The target is a deaminase from Actinomycetes.

Target sequence: MSAHRSWQGKVFIATSLDGYIARVDGDIAWLTDPPPNAGHAKPHAGQPVIPGYEEHLASVDHLVMGRGTYEKVLTFGFWPYPQQQVIVLSRTLATDDSRVTVATSTEEALTLLAERGSTAVYVDGGKVIQDWLRRGLIDDIVLTRAPVLLGRGIPLFGPLDTDVHLIHLATTFNDTGMTSSHYRVAVPTGIG

Starting minibinder sequence: MSEEEERKKIIQEFMEIVEELRKKLSDEEFYKEFRKLLRPLRKILGADYDYLYRFLFLKFMFR

This is the structural model for those sequences.
Amino acid sequence: MSAHRSWQGKVFIATSLDGYIARVDGDIAWLTDPPPNAGHAKPHAGQPVIPGYEEHLASVDHLVMGRGTYEKVLTFGFWPYPQQQVIVLSRTLATDDSRVTVATSTEEALTLLAERGSTAVYVDGGKVIQDWLRRGLIDDIVLTRAPVLLGRGIPLFGPLDTDVHLIHLATTFNDTGMTSSHYRVAVPTGIG
Amino acid sequence: MSEEEERKKIIQEFMEIVEELRKKLSDEEFYKEFRKLLRPLRKILGADYDYLYRFLFLKFMFR
């Protein structure tokens, strides 16, 4: 893959403090229905602005996801991405669904993104995010962390060949202990 | 009549309720009510819909 791509890879996701997107069985009650607690710090006026989900979605022209994620989206009863082109990564998926394009490899997906003139891609799914981080294909991360340690689960992040350095852009928090941080992925300090 | 079609109708009705609440309530009131609605939805649909619950949470809690 060429490092001269025309698009930015973007991640918008929530985890436990210790980096899990779900329990091993996929449960997310720790995120969606936490115990009430009046002891969380109160946000102050003038906190920096971090992109919300709708702003994030409006900022991308494509999504890339794995087959498993796509199959889960099919259960919604509505299509959540009417304004974006969706690429599903799968070696084996055959579908008549005109809302998606199947790419049989990351290389094929990158070719499609270039041919279609993408400027920004919402990269979703833990495994795809992990692979694309290793490949240097993620540029922007909005990460929300819930105030809970799970100790085990489905990880957002996985092994890297080298450290991936981040530039912190902003952090905000709410009155339920959720912290949201916006990062840009740093370009290696090589001379070009 | 399939179970899948019934579940999709349940999800669509949930979305309609949430969107009406979003129009009527302040952000603080809405976030509280939204969390209350997610719990019974999870009980009805179960663990197979965990990606849906994550999607809904991101969409409605981080505007």
């Amino acid at each position: 893959m060429s490092a001269h791509r025309s698009w930015q890879g973007k991640v918008f996701i929530a985890t436990s403090l210790d980096g899990y997107i779900a329990r091993v069985d996929g449960d997310i009650a720790w995120l969606t229905d936490p115990p009430p607690n009046a002891g969380h710090a109160k946000p102050h006026a003038g906190q920096p602005v971090i992109p919300g989900y709708e702003e994030h979605l409006a900022s991308v022209d494509h999504l890339v996801m794995g087959r498993g994620t796509y199959e889960k989206v099919l259960t919604f009863g509505f299509w959540p991405y009417p304004q974006q082109q969706v690429i599903v990564l799968s070696r084996t998926l055959a579908t008549d669904d005109s809302r998606v394009t199947v790419a049989t490899s990351t290389e094929e997906a990158l070719t499609l993104l270039a041919e279609r003139g993408s400027t920004a891609v919402y990269v979703d799914g833990g495994k795809v995010i992990q692979d694309w981080l290793r490949r240097g294909l993620i540029d922007d991360i909005v990460l929300t962390r819930a105030p809970v340690l799970l100790g085990r689960g489905i990880p957002l992040f996985g092994p890297l060949d080298t450290d991936v350095h981040l530039i912190h852009l902003a952090t905000t928090f709410n009155d339920t202990g959720m912290t949201s941080s916006h990062y840009r992925v740093a370009v290696p300090t090589g001379i070009g | 009549m399939s179970e899948e079609e019934e579940r999709k109708k349940i999800i669509q009705e949930f979305m309609e309720i949430v969107e009406e609440l979003r129009k009527k309530l302040s952000d603080e009131e809405f976030y509280k009510e939204f969390r209350k609605l997610l719990r019974p939805l999870r009980k009805i649909l179960g663990a197979d819909y965990d990606y849906l619950y994550r999607f809904l949470f991101l969409k409605f809690m981080f505007r």

All complexes described here are models, so both the structures and the binding outcomes are computed rather than measured.

What does Y51L/F57Y/L58Y do to the starting binder? All three sites lie in helix 3. Tyr51 rests against target Thr69, Lys72, Val73 and Phe76 and hydrogen-bonds to Asp124. Phe57 touches target Leu31, Thr32 and Met178, while Leu58 meets target Phe12 and Tyr53.

Result: Predicted binding is improved, and this mutant becomes the current lead. Leu51 keeps the packing but loses the hydrogen bond, and Tyr57 keeps the same neighbors. Tyr58 reaches further, adding target Ile13 and Ala14 and a hydrogen bond to the Ala14 backbone. That fuller fit is a plausible source of the gain, though the replacements are not tested separately.

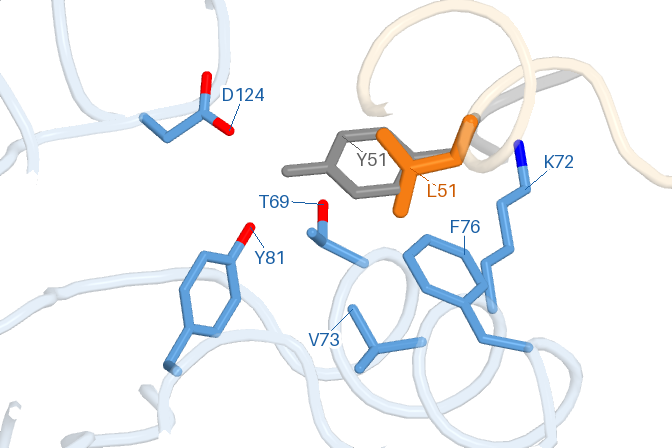
Y51L beside target Thr69, Lys72, Val73, Phe76 and Asp124, with the old side chain gray, the new one orange and target residues blue. These views use one predicted model apiece and draw its polar contacts as dashes; the text follows the consensus of the predictions, so the two can differ.

How does the lead respond to R22M? Arg22, in helix 1, only grazes target Glu54.

Result: Predicted binding is unchanged, and the lead stays. Met22 makes no lasting contact, suggesting that the arginine contributes little.

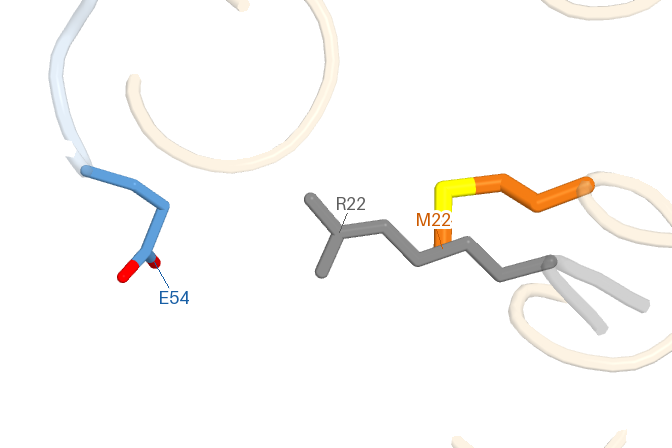
R22M near target Glu54.

What about K8N, also in helix 1? Lys8 lies against target Gly77.

Result: The replacement is predicted to be tolerated but is not adopted. Asn8 still touches Gly77, so this contact seems to need neither length nor positive charge.

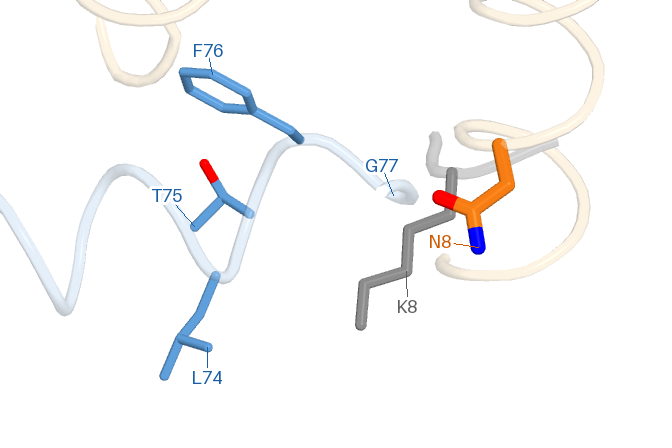
K8N beside target Leu74, Thr75, Phe76 and Gly77.

What happens with K8Y/R54T? This changes the Gly77 contact again, along with Arg54 in helix 3, which forms a salt bridge with target Asp124.

Result: The pair is predicted to be severely damaging and is dropped. Tyr8 touches target Gly77 and Phe78, while Thr54 settles against target Ile28 without the salt bridge. Losing that charge pair is the likelier cause, although the bulky tyrosine may share the blame.

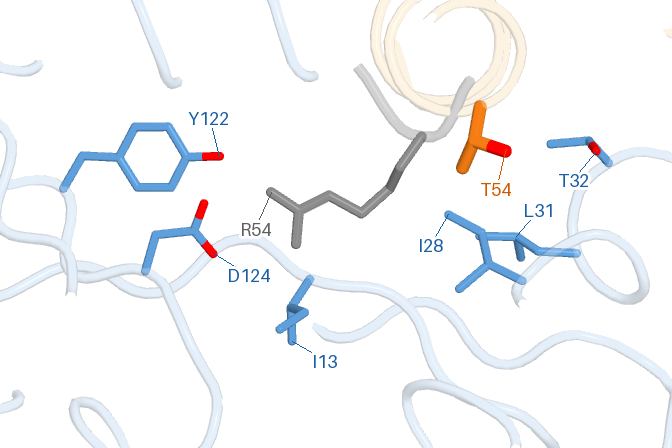
R54T with target Ile13, Ile28, Tyr122 and Asp124.

How does I11E fare? Ile11, in helix 1, sits against the rings of target Phe76 and Phe78.

Result: Predicted binding is sharply reduced, and the lead is kept. The mutant cannot be placed reliably on the target, so its contacts are unknown. Burying a carboxylate against two aromatic rings would probably be costly.

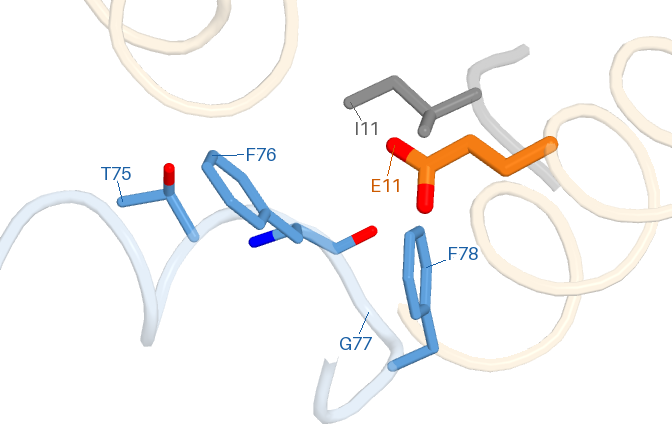
I11E near target Thr75, Phe76, Gly77 and Phe78.

What is the effect of E4Q/M15E in the same helix? Glu4 has no persistent target partner, and Met15 touches target Phe78.

Result: The pair is predicted to diminish binding and is set aside. Gln4 reaches target Gly77 and binder Arg7 hydrogen-bonds to the target's Thr75 backbone, but Glu15 loses Phe78 and binder Lys59 loses its salt bridge to target Glu54. The new contacts apparently fail to offset these losses.

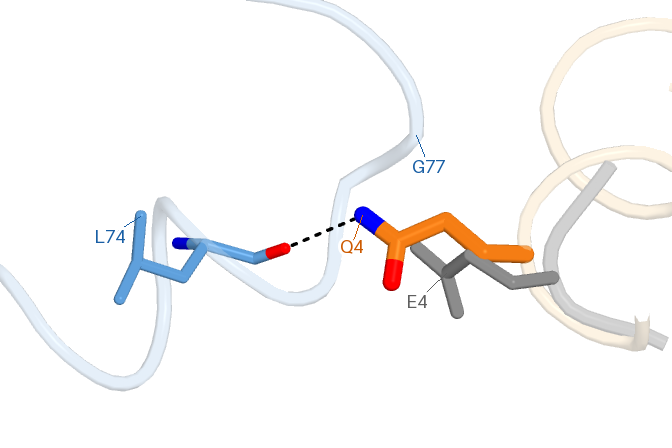
E4Q near target Leu74 and Gly77, with the old binder laid onto the new pose.

What comes of L38V/R54K/Y58W? Leu38, in helix 2, touches target Thr32. Arg54 pairs with target Asp124, and Tyr58 hydrogen-bonds to the target's Ala14 backbone.

Result: Predicted binding falls steeply, so none is kept. Val38 no longer holds Thr32, and Lys54 touches target Ile28 but misses the salt bridge despite its charge. Trp58 adds target Thr144 but lacks the hydrogen bond, while binder Phe62 loses target Phe12. These chemically conservative swaps each remove an interaction, and any could matter.

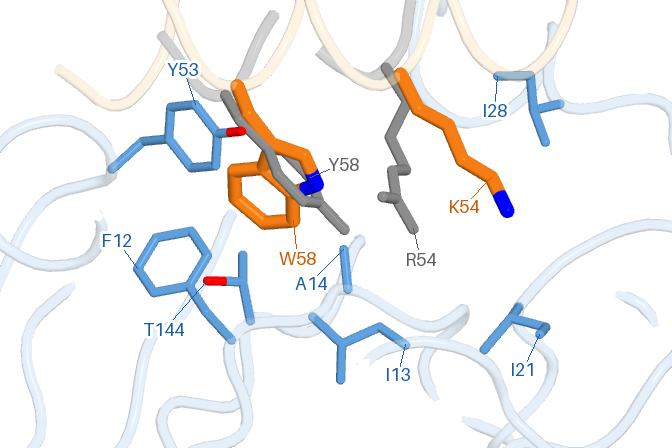
Y58W and R54K with target Phe12, Ile13, Ala14, Ile28, Tyr53 and Thr144.

Where does R39K/F55M/K59L take the design? Arg39 in helix 2 and Lys59 in helix 3 form salt bridges with target Asp33 and Glu54, respectively. Phe55 nestles among target Tyr53, Phe76, Phe78 and Pro80.

Result: The mutant is predicted to be damaging and is discarded. Lys39 and Leu59 still touch their acidic partners, but both salt bridges vanish. Met55 loses target Tyr53, which Leu59 picks up. Weaker charge pairing and the missing ring could both contribute.

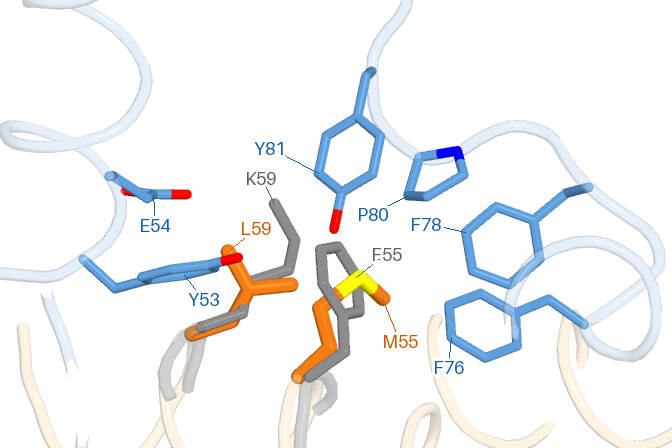
F55M and K59L with target Tyr53, Glu54, Phe76, Phe78 and Pro80.

What does Y31R/D50S bring? Tyr31, in helix 2, has no regular target contact. Asp50, in helix 3, touches target Ile28 and sits close to the similarly charged Asp27.

Result: The pair is predicted to boost binding and is carried forward in the current lead. Arg31 forms a salt bridge with target Asp175, while Ser50 keeps Ile28 and hydrogen-bonds to the target's Gly26 backbone. Binder Arg42 loses a salt bridge to Asp27, but both replacements make the binder less negative or more positive, which probably suits this acidic surface.

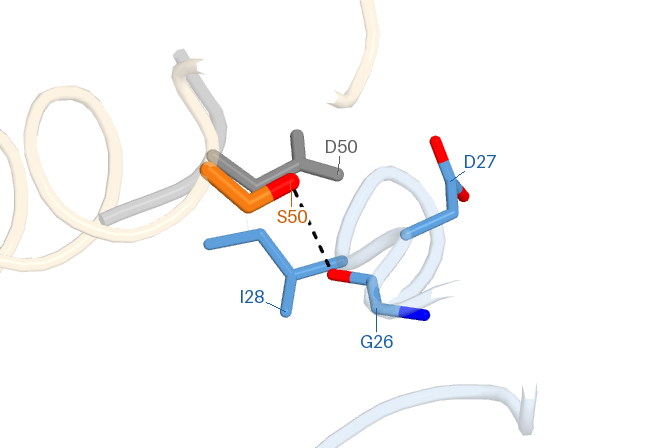
D50S beside target Gly26, Asp27 and Ile28.

How does R22Y/Y49H/L52V compare? Arg22 has no stable contact here. Tyr49, in the loop before helix 3, leans on target Thr75, and Leu52 touches target Phe76 and Phe78.

Result: Predicted binding is reduced, and the lead stands. Tyr22 finds no partner, His49 only brushes Thr75, and Val52 loses Phe78. Thinner packing probably outweighs the hydrogen bonds that binder Lys8 and Gln12 gain to the target backbone.

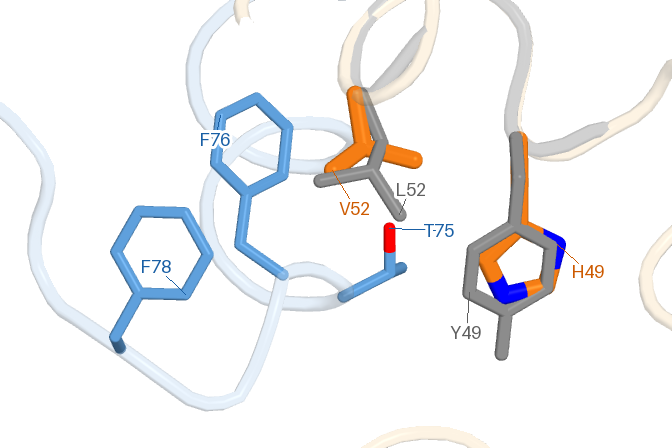
L52V and Y49H with target Thr75, Phe76 and Phe78.

What follows from I17K? Ile17, in helix 1, makes no sustained contact with the target.

Result: Predicted binding is unchanged, so the lead keeps isoleucine. Lys17 also stays clear of the interface, which likely explains the indifference.

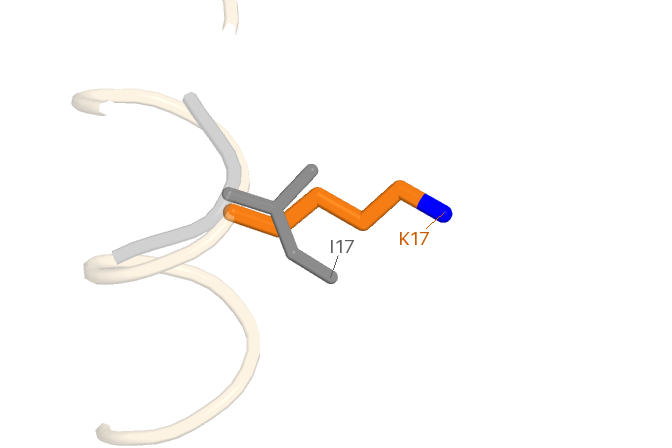
I17K, with no target residue close enough to draw.

What does L52Y/F55P/F62Y do? Leu52 and Phe55 both cover target Phe76 and Phe78. Phe62, past the end of helix 3, touches target Phe12, Ala14 and Thr144 and makes a backbone-to-backbone hydrogen bond with target Tyr53.

Result: The combination is predicted to be highly damaging and is abandoned. No trustworthy pose emerges. Proline is the leading suspect, since it removes a well-packed ring and tends to break helices, but the tyrosines cannot be cleared.

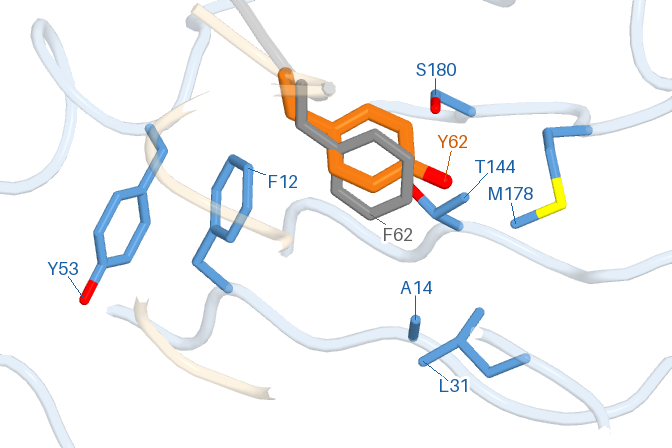
F62Y with target Phe12, Ala14, Tyr53 and Thr144.

How is Y57L received? Tyr57, in helix 3, lies against target Leu31, Thr32 and Met178.

Result: Leucine is predicted to be tolerated, though the lead retains tyrosine. Leu57 touches only Leu31, which suggests that the ring's other contacts are dispensable.

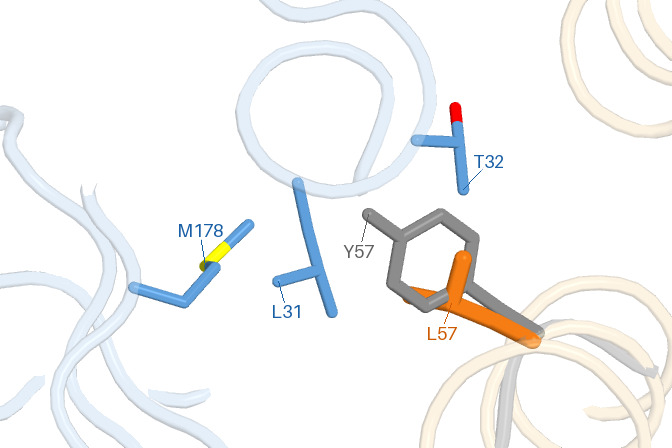
Y57L beside target Leu31, Thr32 and Met178.

What about F55Y/F62L? Phe55 sits in the target's aromatic cluster, and Phe62 covers target Phe12, Ala14 and Thr144.

Result: Predicted binding is essentially unchanged, as is the lead. Tyr55 preserves the ring's contacts. Leu62 loses Ala14 but keeps the rest, including the backbone hydrogen bond to target Tyr53, so a smaller hydrophobic residue seems sufficient there.

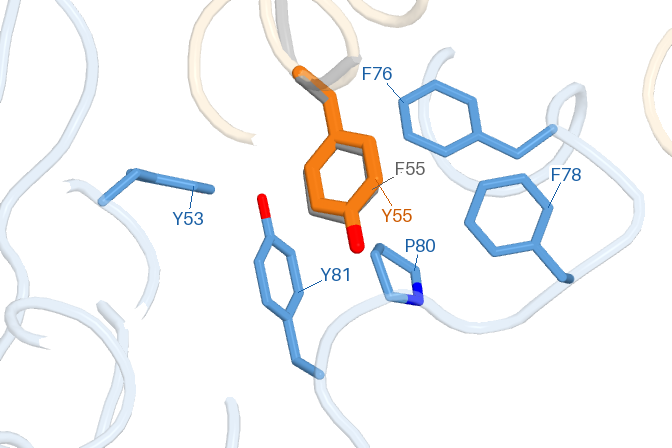
F55Y among target Tyr53, Phe76, Phe78, Pro80 and Tyr81.

What happens with L38Q? Leu38 rests on target Thr32 from helix 2.

Result: This replacement is predicted to diminish binding greatly and is rejected. Gln38 hydrogen-bonds to Thr32 and touches target Ala29, but binder Arg39 and Arg42 both lose their salt bridges to target Asp33. Arg42 pairs with target Asp27 instead, and Tyr49 hydrogen-bonds there too. Leucine may help seat helix 2 where its arginines can reach Asp33.

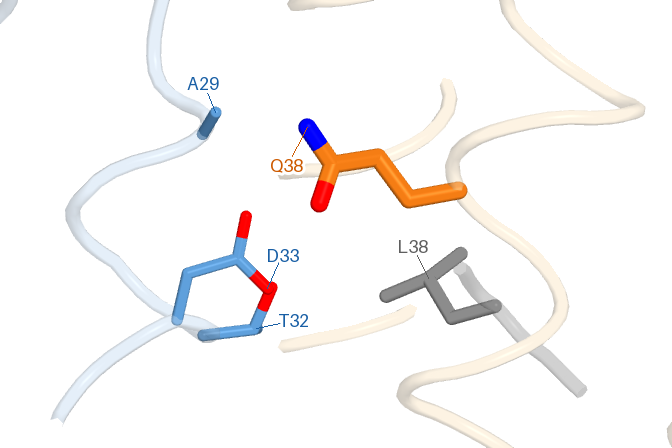
L38Q beside target Ala29, Thr32 and Asp33.

How does S50H/R54I/K59L play out in helix 3? Ser50 hydrogen-bonds to the target's Gly26 backbone, while Arg54 and Lys59 pair with target Asp124 and Glu54.

Result: Predicted binding is reduced, and the mutant goes no further. His50 touches target Lys72, Ile54 meets target Ile28, and Leu59 lies against target Tyr53 and Glu54. This packing apparently cannot replace the lost hydrogen bond and salt bridges.

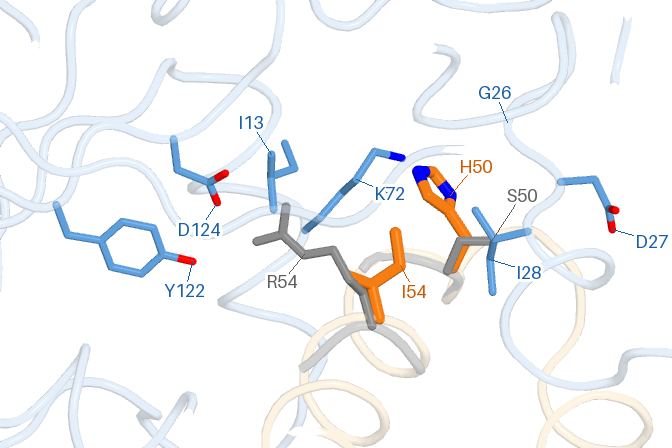
S50H and R54I with target Gly26, Ile28, Lys72 and Asp124.

What is the effect of A47V? Ala47, in the loop before helix 3, just skims target Asp27.

Result: Valine is predicted to be advantageous and joins the current lead. Val47 lies along target Asp25, Gly26 and Asp27, and binder Leu51 regains contact with target Thr69. The extra methyl groups probably fill a gap beside this target loop without adding charge.

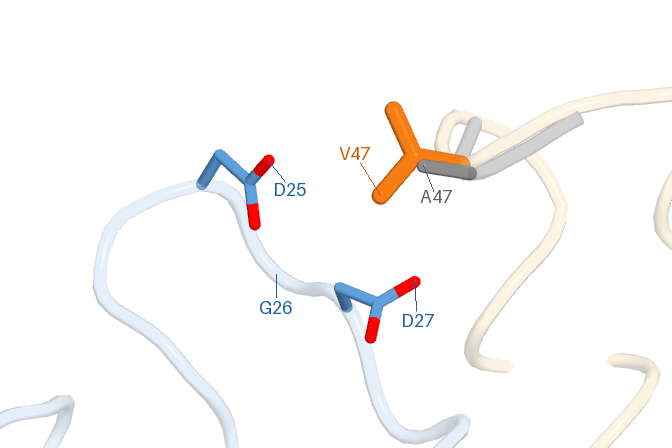
A47V beside target Asp25, Gly26 and Asp27.

The best design overall combines Y31R/A47V/D50S/Y51L/F57Y/L58Y. Its modeled interface is confident, and its predicted binding is far better than the starting binder's.

Final sequence: MSEEEERKKIIQEFMEIVEELRKKLSDEEFRKEFRKLLRPLRKILGVDYSLLYRFLYYKFMFR

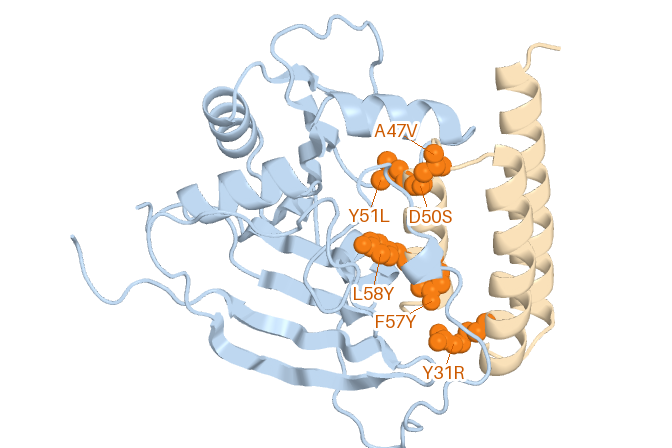
The final complex, with the target pale blue, the binder pale orange and side chains that differ from the start as orange spheres.

The predictions favor hydrophobic cover for target Phe76 and Phe78, supplied by binder Ile11, Met15, Leu51, Leu52 and an aromatic ring at 55. Beside target Phe12 and Ala14, they favor a hydrogen-bonding tyrosine at 58 and a hydrophobic residue at 62. Around these patches, they favor Arg39 and Arg42 facing target Asp33, Arg54 facing Asp124 and Lys59 facing Glu54, with Leu38 against Thr32. The target's loop from Asp25 to Ile28 appears to suit compact, uncharged partners such as Val47 and Ser50.

Binder positions 17, 22 and 57 accept the single replacements tried, and 8 accepts asparagine. The models argue against acids facing the aromatic patch or Asp27, glutamine at 38, proline within helix 3, and giving up salt bridges for extra packing. Apart from the preferences at 11, 38 and 47, most of this advice on interface side chains is inferred from modeled contacts and mutants with several replacements.